Shaping a nanobody against a DUF2075 domain-containing protein

How does a binder hold on to a surface made largely of aromatic rings and aliphatic side chains? Such groups gain from being buried, but only if the partner matches their shape, and the tyrosines among them carry hydroxyls that need either water or another hydrogen-bonding partner. That is the problem posed by our site, on a DUF2075 domain-containing protein from an unclassified Collinsella.

Here is the target: MPRYQFGIVDRFEDFCSLQQTKEEEVGLSRMMAGFAWKWETKNNKDAFDIVIEGIPKRWNSTQKDWVNSANAVNEVGCIHTVQGYDLNYGFVILGPDIYYDSNKDAVNVNRANFKDAVAKKKASDDDLQKIIVNAYYVLMTRGMLGTYLYVCDPALKEYLSRYIPAI

And here is the starting nanobody: QVQLVESGGGLVQAGGSLRLSCAASGFTLDDSITAWFRRAPGKEREFVAAIFGDTGNKFYTDSVKGRFTISRDHAKNTVSLQMNSLRPEDTAVYYCATLLFLTLKAYWGQGTRVTVSA

In silico complex, binder last:
């Protein structure tokens, strides 16, 4: 009987701990995010790219076959490093580039928080929304045994919690 | 125009079975997560079961696991909930909801009433 797991984890510390637990159990448990943070560690190995609730993370250190790389469990992948791979568990960070607009009752995107400058320059606002939401869709479908979400925007977390169980 | 229409509710004795159906129009369920929720009298709406339209992955709340089965029919664009071994505490209005992958927009049906008598 397949037991697919799906849920929102409230605290980032718990999200990170659960990811490590799934890695210990079955392997191929990977953390992923959309392009909501600059890639500082591309040029400075002493920096961190992502800080959530005081916990620092780094983007992927390799691009080729990152999912299978030695440090992958401790890094964060992007759509380009995980697309086409099947993971056991996907741990997806919905970053500040995506939010819930309560006035419009709609999920929307924040262009200022999208950090892929090339894609941002080329895209209309409508195109950018499709790009960002599609990237999150790809990330949320990588886990064969389960997917866990951490949601940076509090309003989006509350909105999605109506439809996705809390852990 | 997106629409979800539930059917299959009714009155059944404890231990009995019902099959709920959710028919979608205006989109394909392959592009969404479709879930059943229920609202018992005096309680908040609670999650029951869901199916990913693209992968077919299913998940259930603990209280219905082993008794309820969610399934989809691609040709009819429907999602069904087979409810077996029904208990009085399963009495509720059951709602079908979908969350579209590409917009994260949610849609709800109007609900179908299930009453399980002792």
């Amino acid at each position: 009987m397949p037991r697919y797991q799906f849920g929102i984890v409230d605290r980032f510390e718990d999200f990170c701990s659960l990811q490590q637990t799934k890695e210990e159990e079955v392997g191929l448990s990977r953390m992923m995010a959309g392009f909501a943070w600059k890639w500082e560690t591309k040029n400075n190995k002493d920096a961190f790219d992502i800080v959530i609730e005081g916990i620092p993370k780094r983007w992927n250190s390799t691009q080729k076959d990152w999912v299978n790389s030695a440090n992958a469990v401790n890094e964060v992948g992007c759509i380009h490093t995980v697309q086409g791979y099947d993971l056991n568990y996907g741990f997806v960070i919905l970053g500040p580039d995506i939010y819930y607009d309560s006035n419009k009752d709609a999920v929307n995107v924040n262009r200022a928080n999208f950090k892929d400058a090339v894609a941002k320059k080329k895209a209309s606002d409508d195109d950018l929304q499709k790009i960002i939401v599609n990237a999150y869709y790809v990330l949320m479908t990588r886990g064969m045994l389960g997917t866990y979400l951490y949601v940076c925007d509090p309003a989006l977390k509350e909105y999605l919690s109506r439809y996705i169980p809390a852990i | 125009q997106v629409q979800l229409v539930e059917s299959g509710g009714g009155l059944v004795q404890a231990g009995g079975s019902l099959r709920l159906s959710c028919a979608a129009s205006g989109f394909t369920l392959d592009d969404s997560i479709t879930a059943w929720f229920r609202r018992a009298p005096g309680k908040e709406r609670e999650f029951v079961a869901a199916i990913f339209g693209d992968t077919g992955n299913k998940f259930y709340t603990d209280s219905v696991k082993g008794r309820f089965t969610i399934s989809r029919d691609h040709a009819k664009n429907t999602v069904s909930l087979q409810m077996n071994s029904l208990r009085p505490e399963d009495t509720a209005v059951y709602y079908c909801a979908t969350l579209l992958f590409l917009t994260l927009k949610a849609y709800w049906g109007q609900g179908t009433r299930v009453t399980v008598s002792a």

All the structures and changes in binding that follow come from computation, not experiment. Residues are numbered sequentially along each chain, without an antibody numbering scheme.

In the starting model, the nanobody's CDR1 and CDR2 meet target F6, with CDR2 also reaching Y4, Y137 and P165. CDR3 lies against target V107, Y137, Y159 and Y163, and the framework covers target R162, Y163 and P165. Each variant makes one mutation in the current lead, the best nanobody so far, and is compared with it.

We begin with N57M in CDR2, where the asparagine rests against target Y4. Predicted binding is weaker, and the mutation is dropped. The variant cannot be placed reliably on the target, so there are no new contacts to explain why.

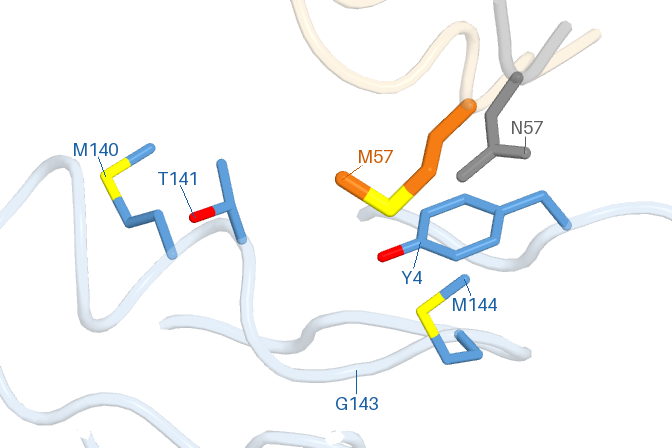
N57M is shown near target Y4, M140, T141 and M144, with the old side chain in gray, the new one in orange and target residues in blue. The close-ups each come from a single predicted structure, whose polar contacts are dashed; the text goes by what most predictions agree on, which may be fewer bonds.

In CDR3, L104 leans on target V107 while its backbone forms a hydrogen bond to target Y159. L104Y is expected to hurt badly, so leucine stays. No dependable arrangement of the complex emerges, though a tyrosine may simply be too large for the space.

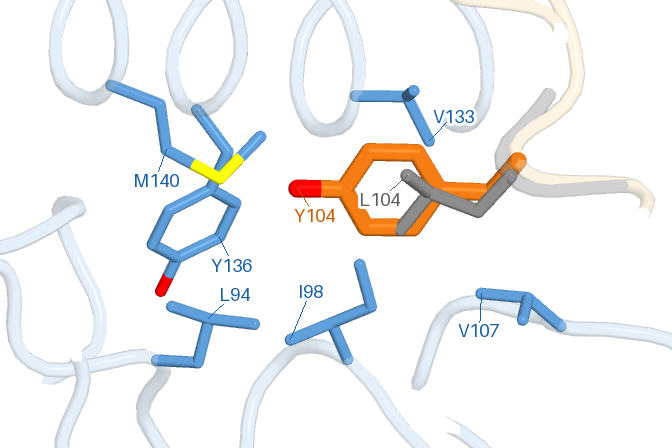
The L104Y variant is laid onto the earlier design's pose, among target I98, V107, V133 and Y136.

D31R reverses a charge in CDR1, at an aspartate with no steady contact to the target. Predicted binding is about the same, and the current lead stands. The arginine reaches target Y137 and nanobody F101 picks up target M140, a reminder that extra contacts need not bring a net gain.

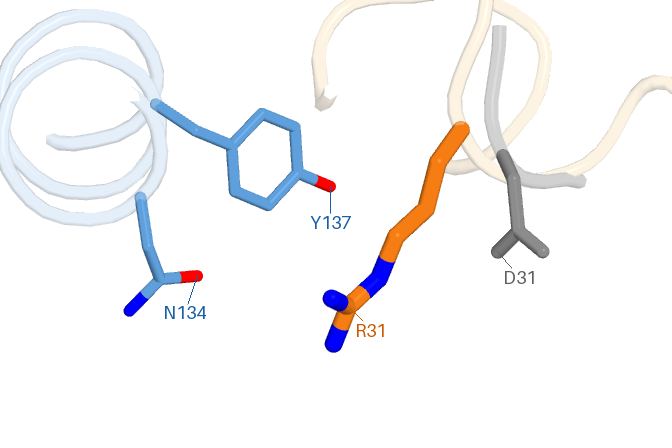
D31R is shown beside target N134 and Y137.

K58A trims a CDR2 lysine that only grazes target Y4. This is predicted to strengthen binding, and the variant becomes the current lead. Alanine grazes the same tyrosine, so the contacts do not explain the gain. Perhaps a long, charged side chain is a burden at this edge of the interface.

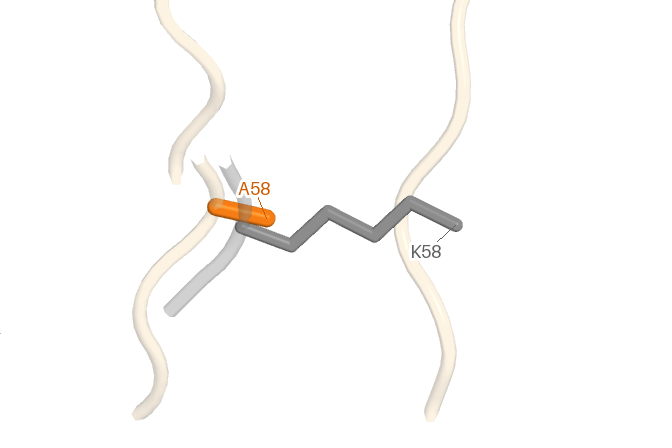
K58A is shown with no target residue close enough to be drawn.

Back in CDR3, T103I replaces a threonine in light contact with target V107 and V133. The variant is expected to be a much weaker binder and is set aside. Its placement is uncertain, and either the added bulk or the missing hydroxyl could be responsible.

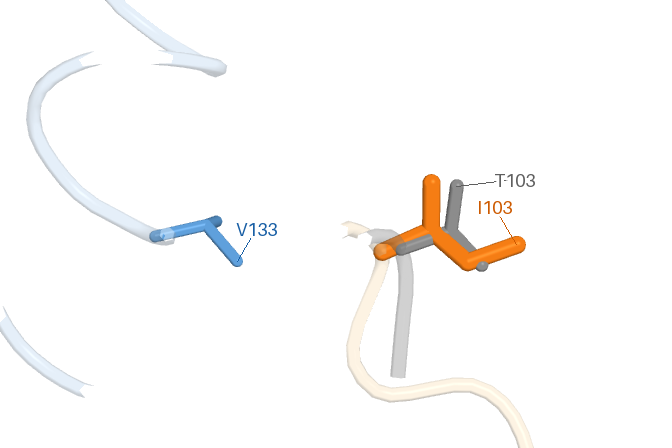
T103I is shown next to target V133.

D54 in CDR2 lies against target Y137 and forms a hydrogen bond to it. With D54V, predicted binding is weaker, so we keep the aspartate. Valine touches target Y137 and T141, but its side chain cannot hydrogen-bond, and the nonpolar contact apparently does not repay that loss.

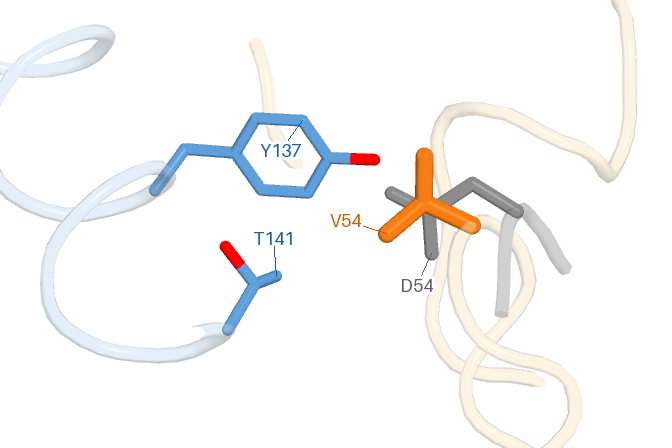
D54V is shown with target Y137 and T141.

L99F puts an aromatic ring in place of a CDR3 leucine that brushes target Y159 and L160. The mutation is predicted to weaken binding greatly and is not kept. There is no trustworthy model of this complex, but one reading is that light contact need not mean spare room for a rigid ring.

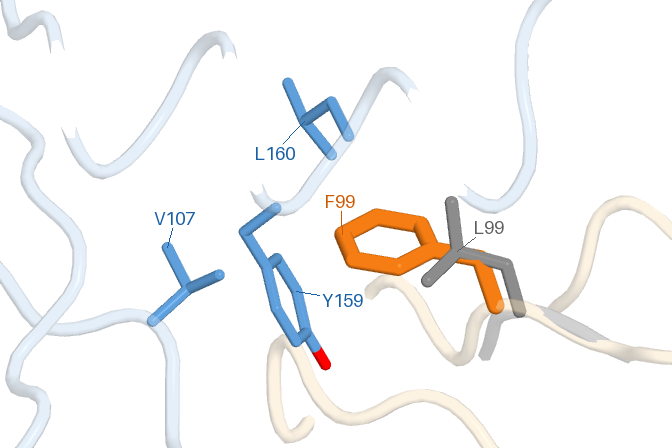
L99F is shown among target V107, Y159 and L160.

L104V shortens the leucine that sits on target V107 and bonds through its backbone to target Y159. Predicted binding is far weaker, and leucine again stays. This variant also lacks a reliable placement. Since both a larger and a smaller residue fare poorly, the position probably depends on leucine's particular reach and shape.

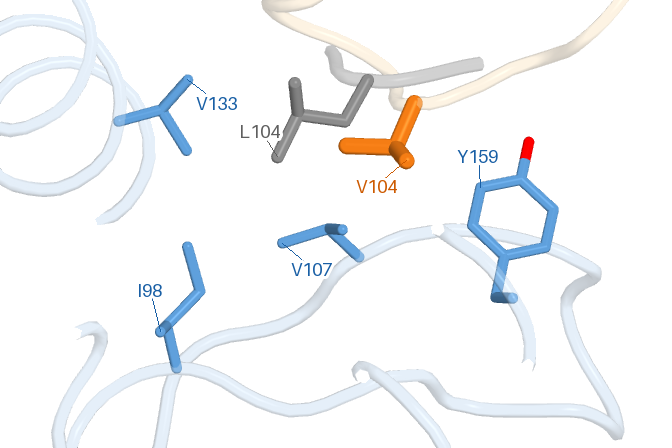
L104V is shown with target I98, V107, V133 and Y159.

Nearby in CDR3, L102 makes only glancing contact with target V133. L102Y is expected to help, and it joins K58A in the current lead. The tyrosine settles against target Y137, which suggests that its ring meets this helix better than the leucine does.

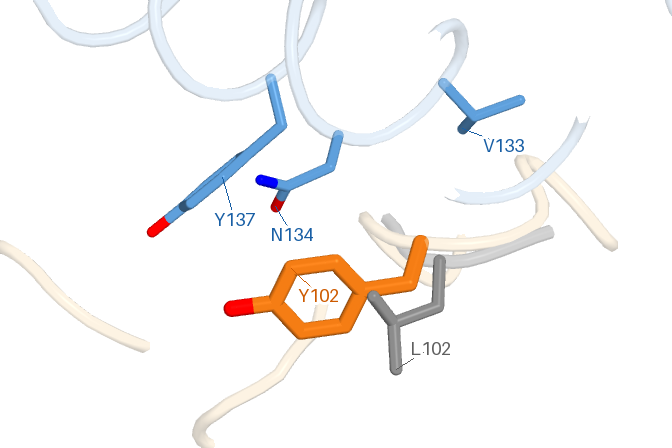
L102Y is shown beside target V133, N134 and Y137.

F59M changes a CDR2 phenylalanine nestled among target Y4, F6 and P165. The result is expected to be a far weaker binder, and phenylalanine is retained. Methionine holds on to target F6 alone. A broad, flat ring can probably bridge these target residues in a way that a thin, flexible chain cannot.

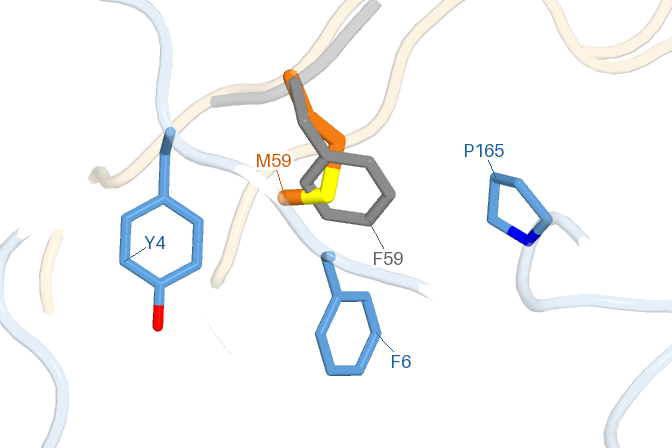
F59M is shown with target Y4, F6 and P165.

Y102S exchanges the tyrosine lying against target Y137 for a small polar residue. This is predicted to weaken binding sharply, so the current lead is unchanged. Serine loses that contact and merely skims target V133. Both side chains carry a hydroxyl, so the ring's nonpolar surface is the likelier source of tyrosine's benefit.

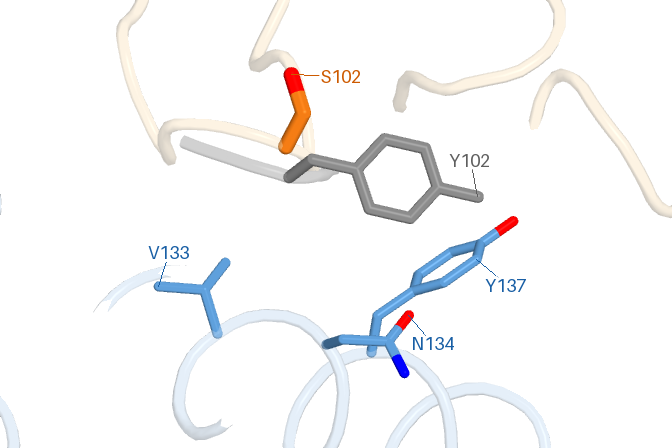
Y102S is shown near target V133, N134 and Y137.

T103V takes the threonine that brushes target V107 and V133 and swaps its hydroxyl for a methyl, with little change in shape. Predicted binding is much weaker, and threonine remains. Valine makes the same light contacts, but the surroundings shift. Nanobody A58 gains a backbone-to-backbone hydrogen bond with target Y4, while nanobody L104 gains contact with target V133 and loses its backbone bond to target Y159. Isoleucine and valine both lack the hydroxyl, so we can infer that this group helps hold the loop in shape.

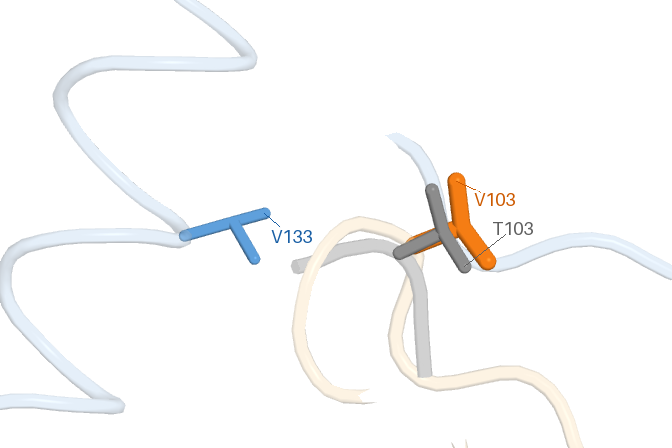
T103V is shown alongside target V133.

K105M removes the charge from a CDR3 position where lysine just reaches target Y159. It is expected to hurt a great deal and is not carried forward. Methionine itself spreads over target D105, A106, V107 and Y159, and nanobody L99 now presses on target L160. However, nanobody F37 loses target R162, and the backbone bond from nanobody L104 to target Y159 disappears again. The new packing seems to come at the cost of how the loop is seated.

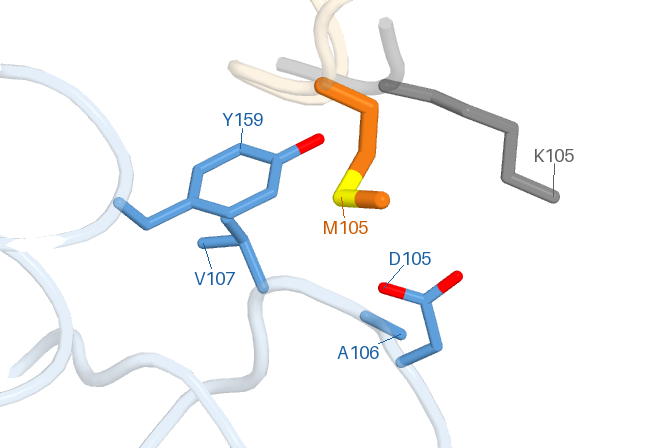
K105M is shown with target D105, A106, V107 and Y159.

The nanobody's own A106 sits against target Y163, with its backbone hydrogen-bonded to target Y159. A106R is expected to give a much weaker binder, so alanine stays. The complex is too uncertain to read, but a long, charged side chain plausibly cannot fit where the backbone comes so close to the target.

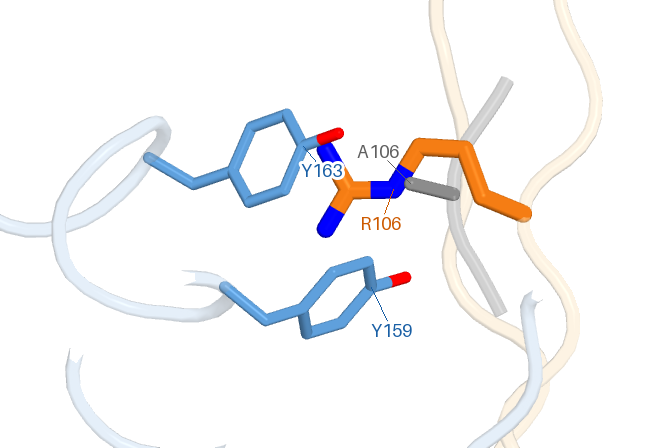
Nanobody mutation A106R is shown beside target Y159 and Y163.

I33L moves a methyl branch on a CDR1 residue that rests on target F6. Predicted binding is stronger, and this variant becomes the current lead, keeping A58 and Y102. Leucine makes only light contact with target F6 and I164, so the contacts offer no clear reason. Moving the branch away from the backbone may ease the local fit.

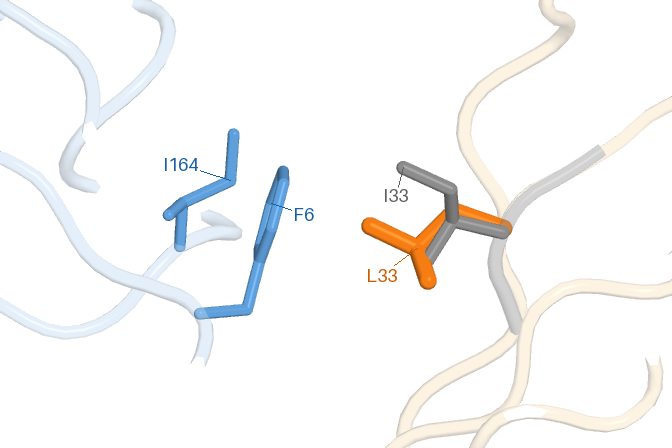
I33L is shown with target F6 and I164.

In this lead, nanobody Y102 only skims target V133, N134 and Y137. Y102P is predicted to strengthen binding, and proline is carried forward. It fits against target V133, while nanobody L104 also gains that valine and nanobody F52 gains target Y137. Proline offers nonpolar surface that serine lacks, and it restricts the backbone as leucine and tyrosine do not, which may steady CDR3 against the helix.

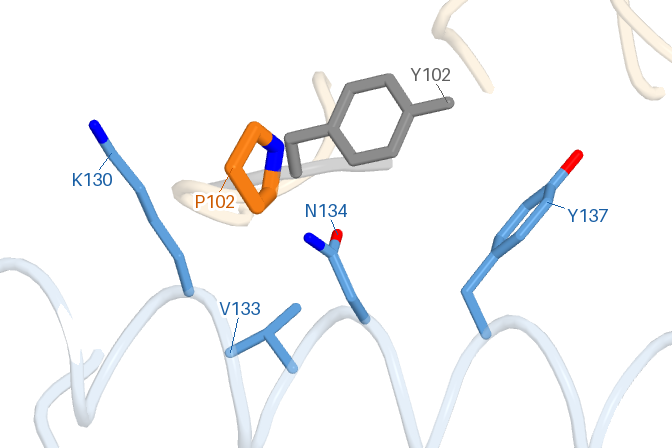
Y102P is shown near target K130, V133, N134 and Y137.

D54S shortens and neutralizes the aspartate that touches and hydrogen-bonds to target Y137. Predicted binding is essentially unchanged, so the current lead keeps aspartate. Serine preserves both interactions, while nanobody T55 gains target T141 and nanobody F101 gains target M140. Taken with the valine variant, this suggests that the hydrogen bond matters more here than the charge.

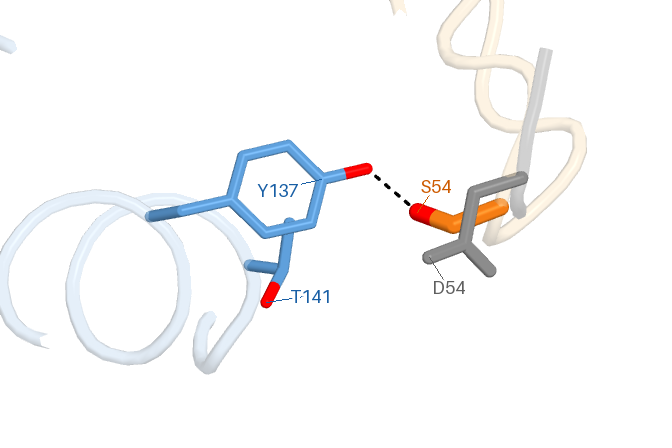
D54S is shown beside target Y137 and T141.

The best design overall differs from the start by I33L, K58A and L102P. Its predicted binding is far stronger than that of the starting nanobody, and its interface is modelled with confidence.

Here is its sequence: QVQLVESGGGLVQAGGSLRLSCAASGFTLDDSLTAWFRRAPGKEREFVAAIFGDTGNAFYTDSVKGRFTISRDHAKNTVSLQMNSLRPEDTAVYYCATLLFPTLKAYWGQGTRVTVSA

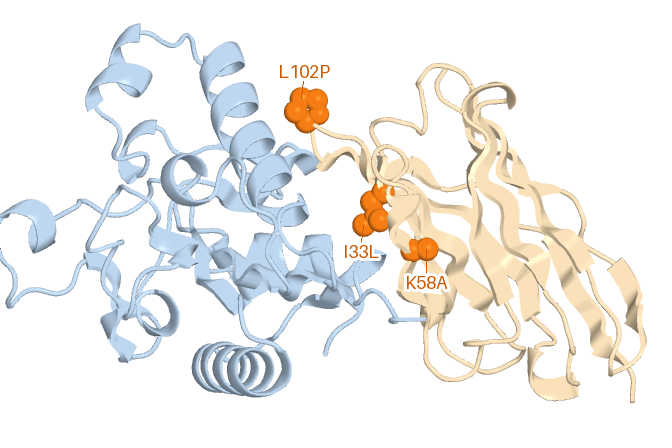
The whole final complex is shown with the target in pale blue, the nanobody in pale orange and the side chains that differ from the start as orange spheres.

So what does this target want from a binder? Over target Y4, F6 and P165, the predictions favor an aromatic ring at nanobody position 59. Around it they prefer leucine to isoleucine at 33, asparagine to methionine at 57, and alanine to lysine at 58. At target Y137, they favor a small hydrogen-bonding side chain at nanobody position 54, either aspartate or serine. In the model, nanobody F52 and F101 also flank that tyrosine, and framework F37, F47 and W108 together cover target R162, Y163 and P165, although no variant tests these aromatic residues.

Along target V107, V133 and Y159, the predictions favor a closely fitted CDR3, with leucine at 99 and 104, proline at 102, threonine at 103, lysine at 105 and alanine at 106. The backbone hydrogen bonds from nanobody positions 104 and 106 to target Y159 appear worth protecting. The changes to avoid are extra bulk at 99 or 106, a larger or smaller residue at 104, a small polar residue at 102, and nonpolar replacements at 54, 57, 103 or 105. Even on so hydrophobic a site, the predictions favor matching shape and preserving hydrogen bonds over simply adding nonpolar surface.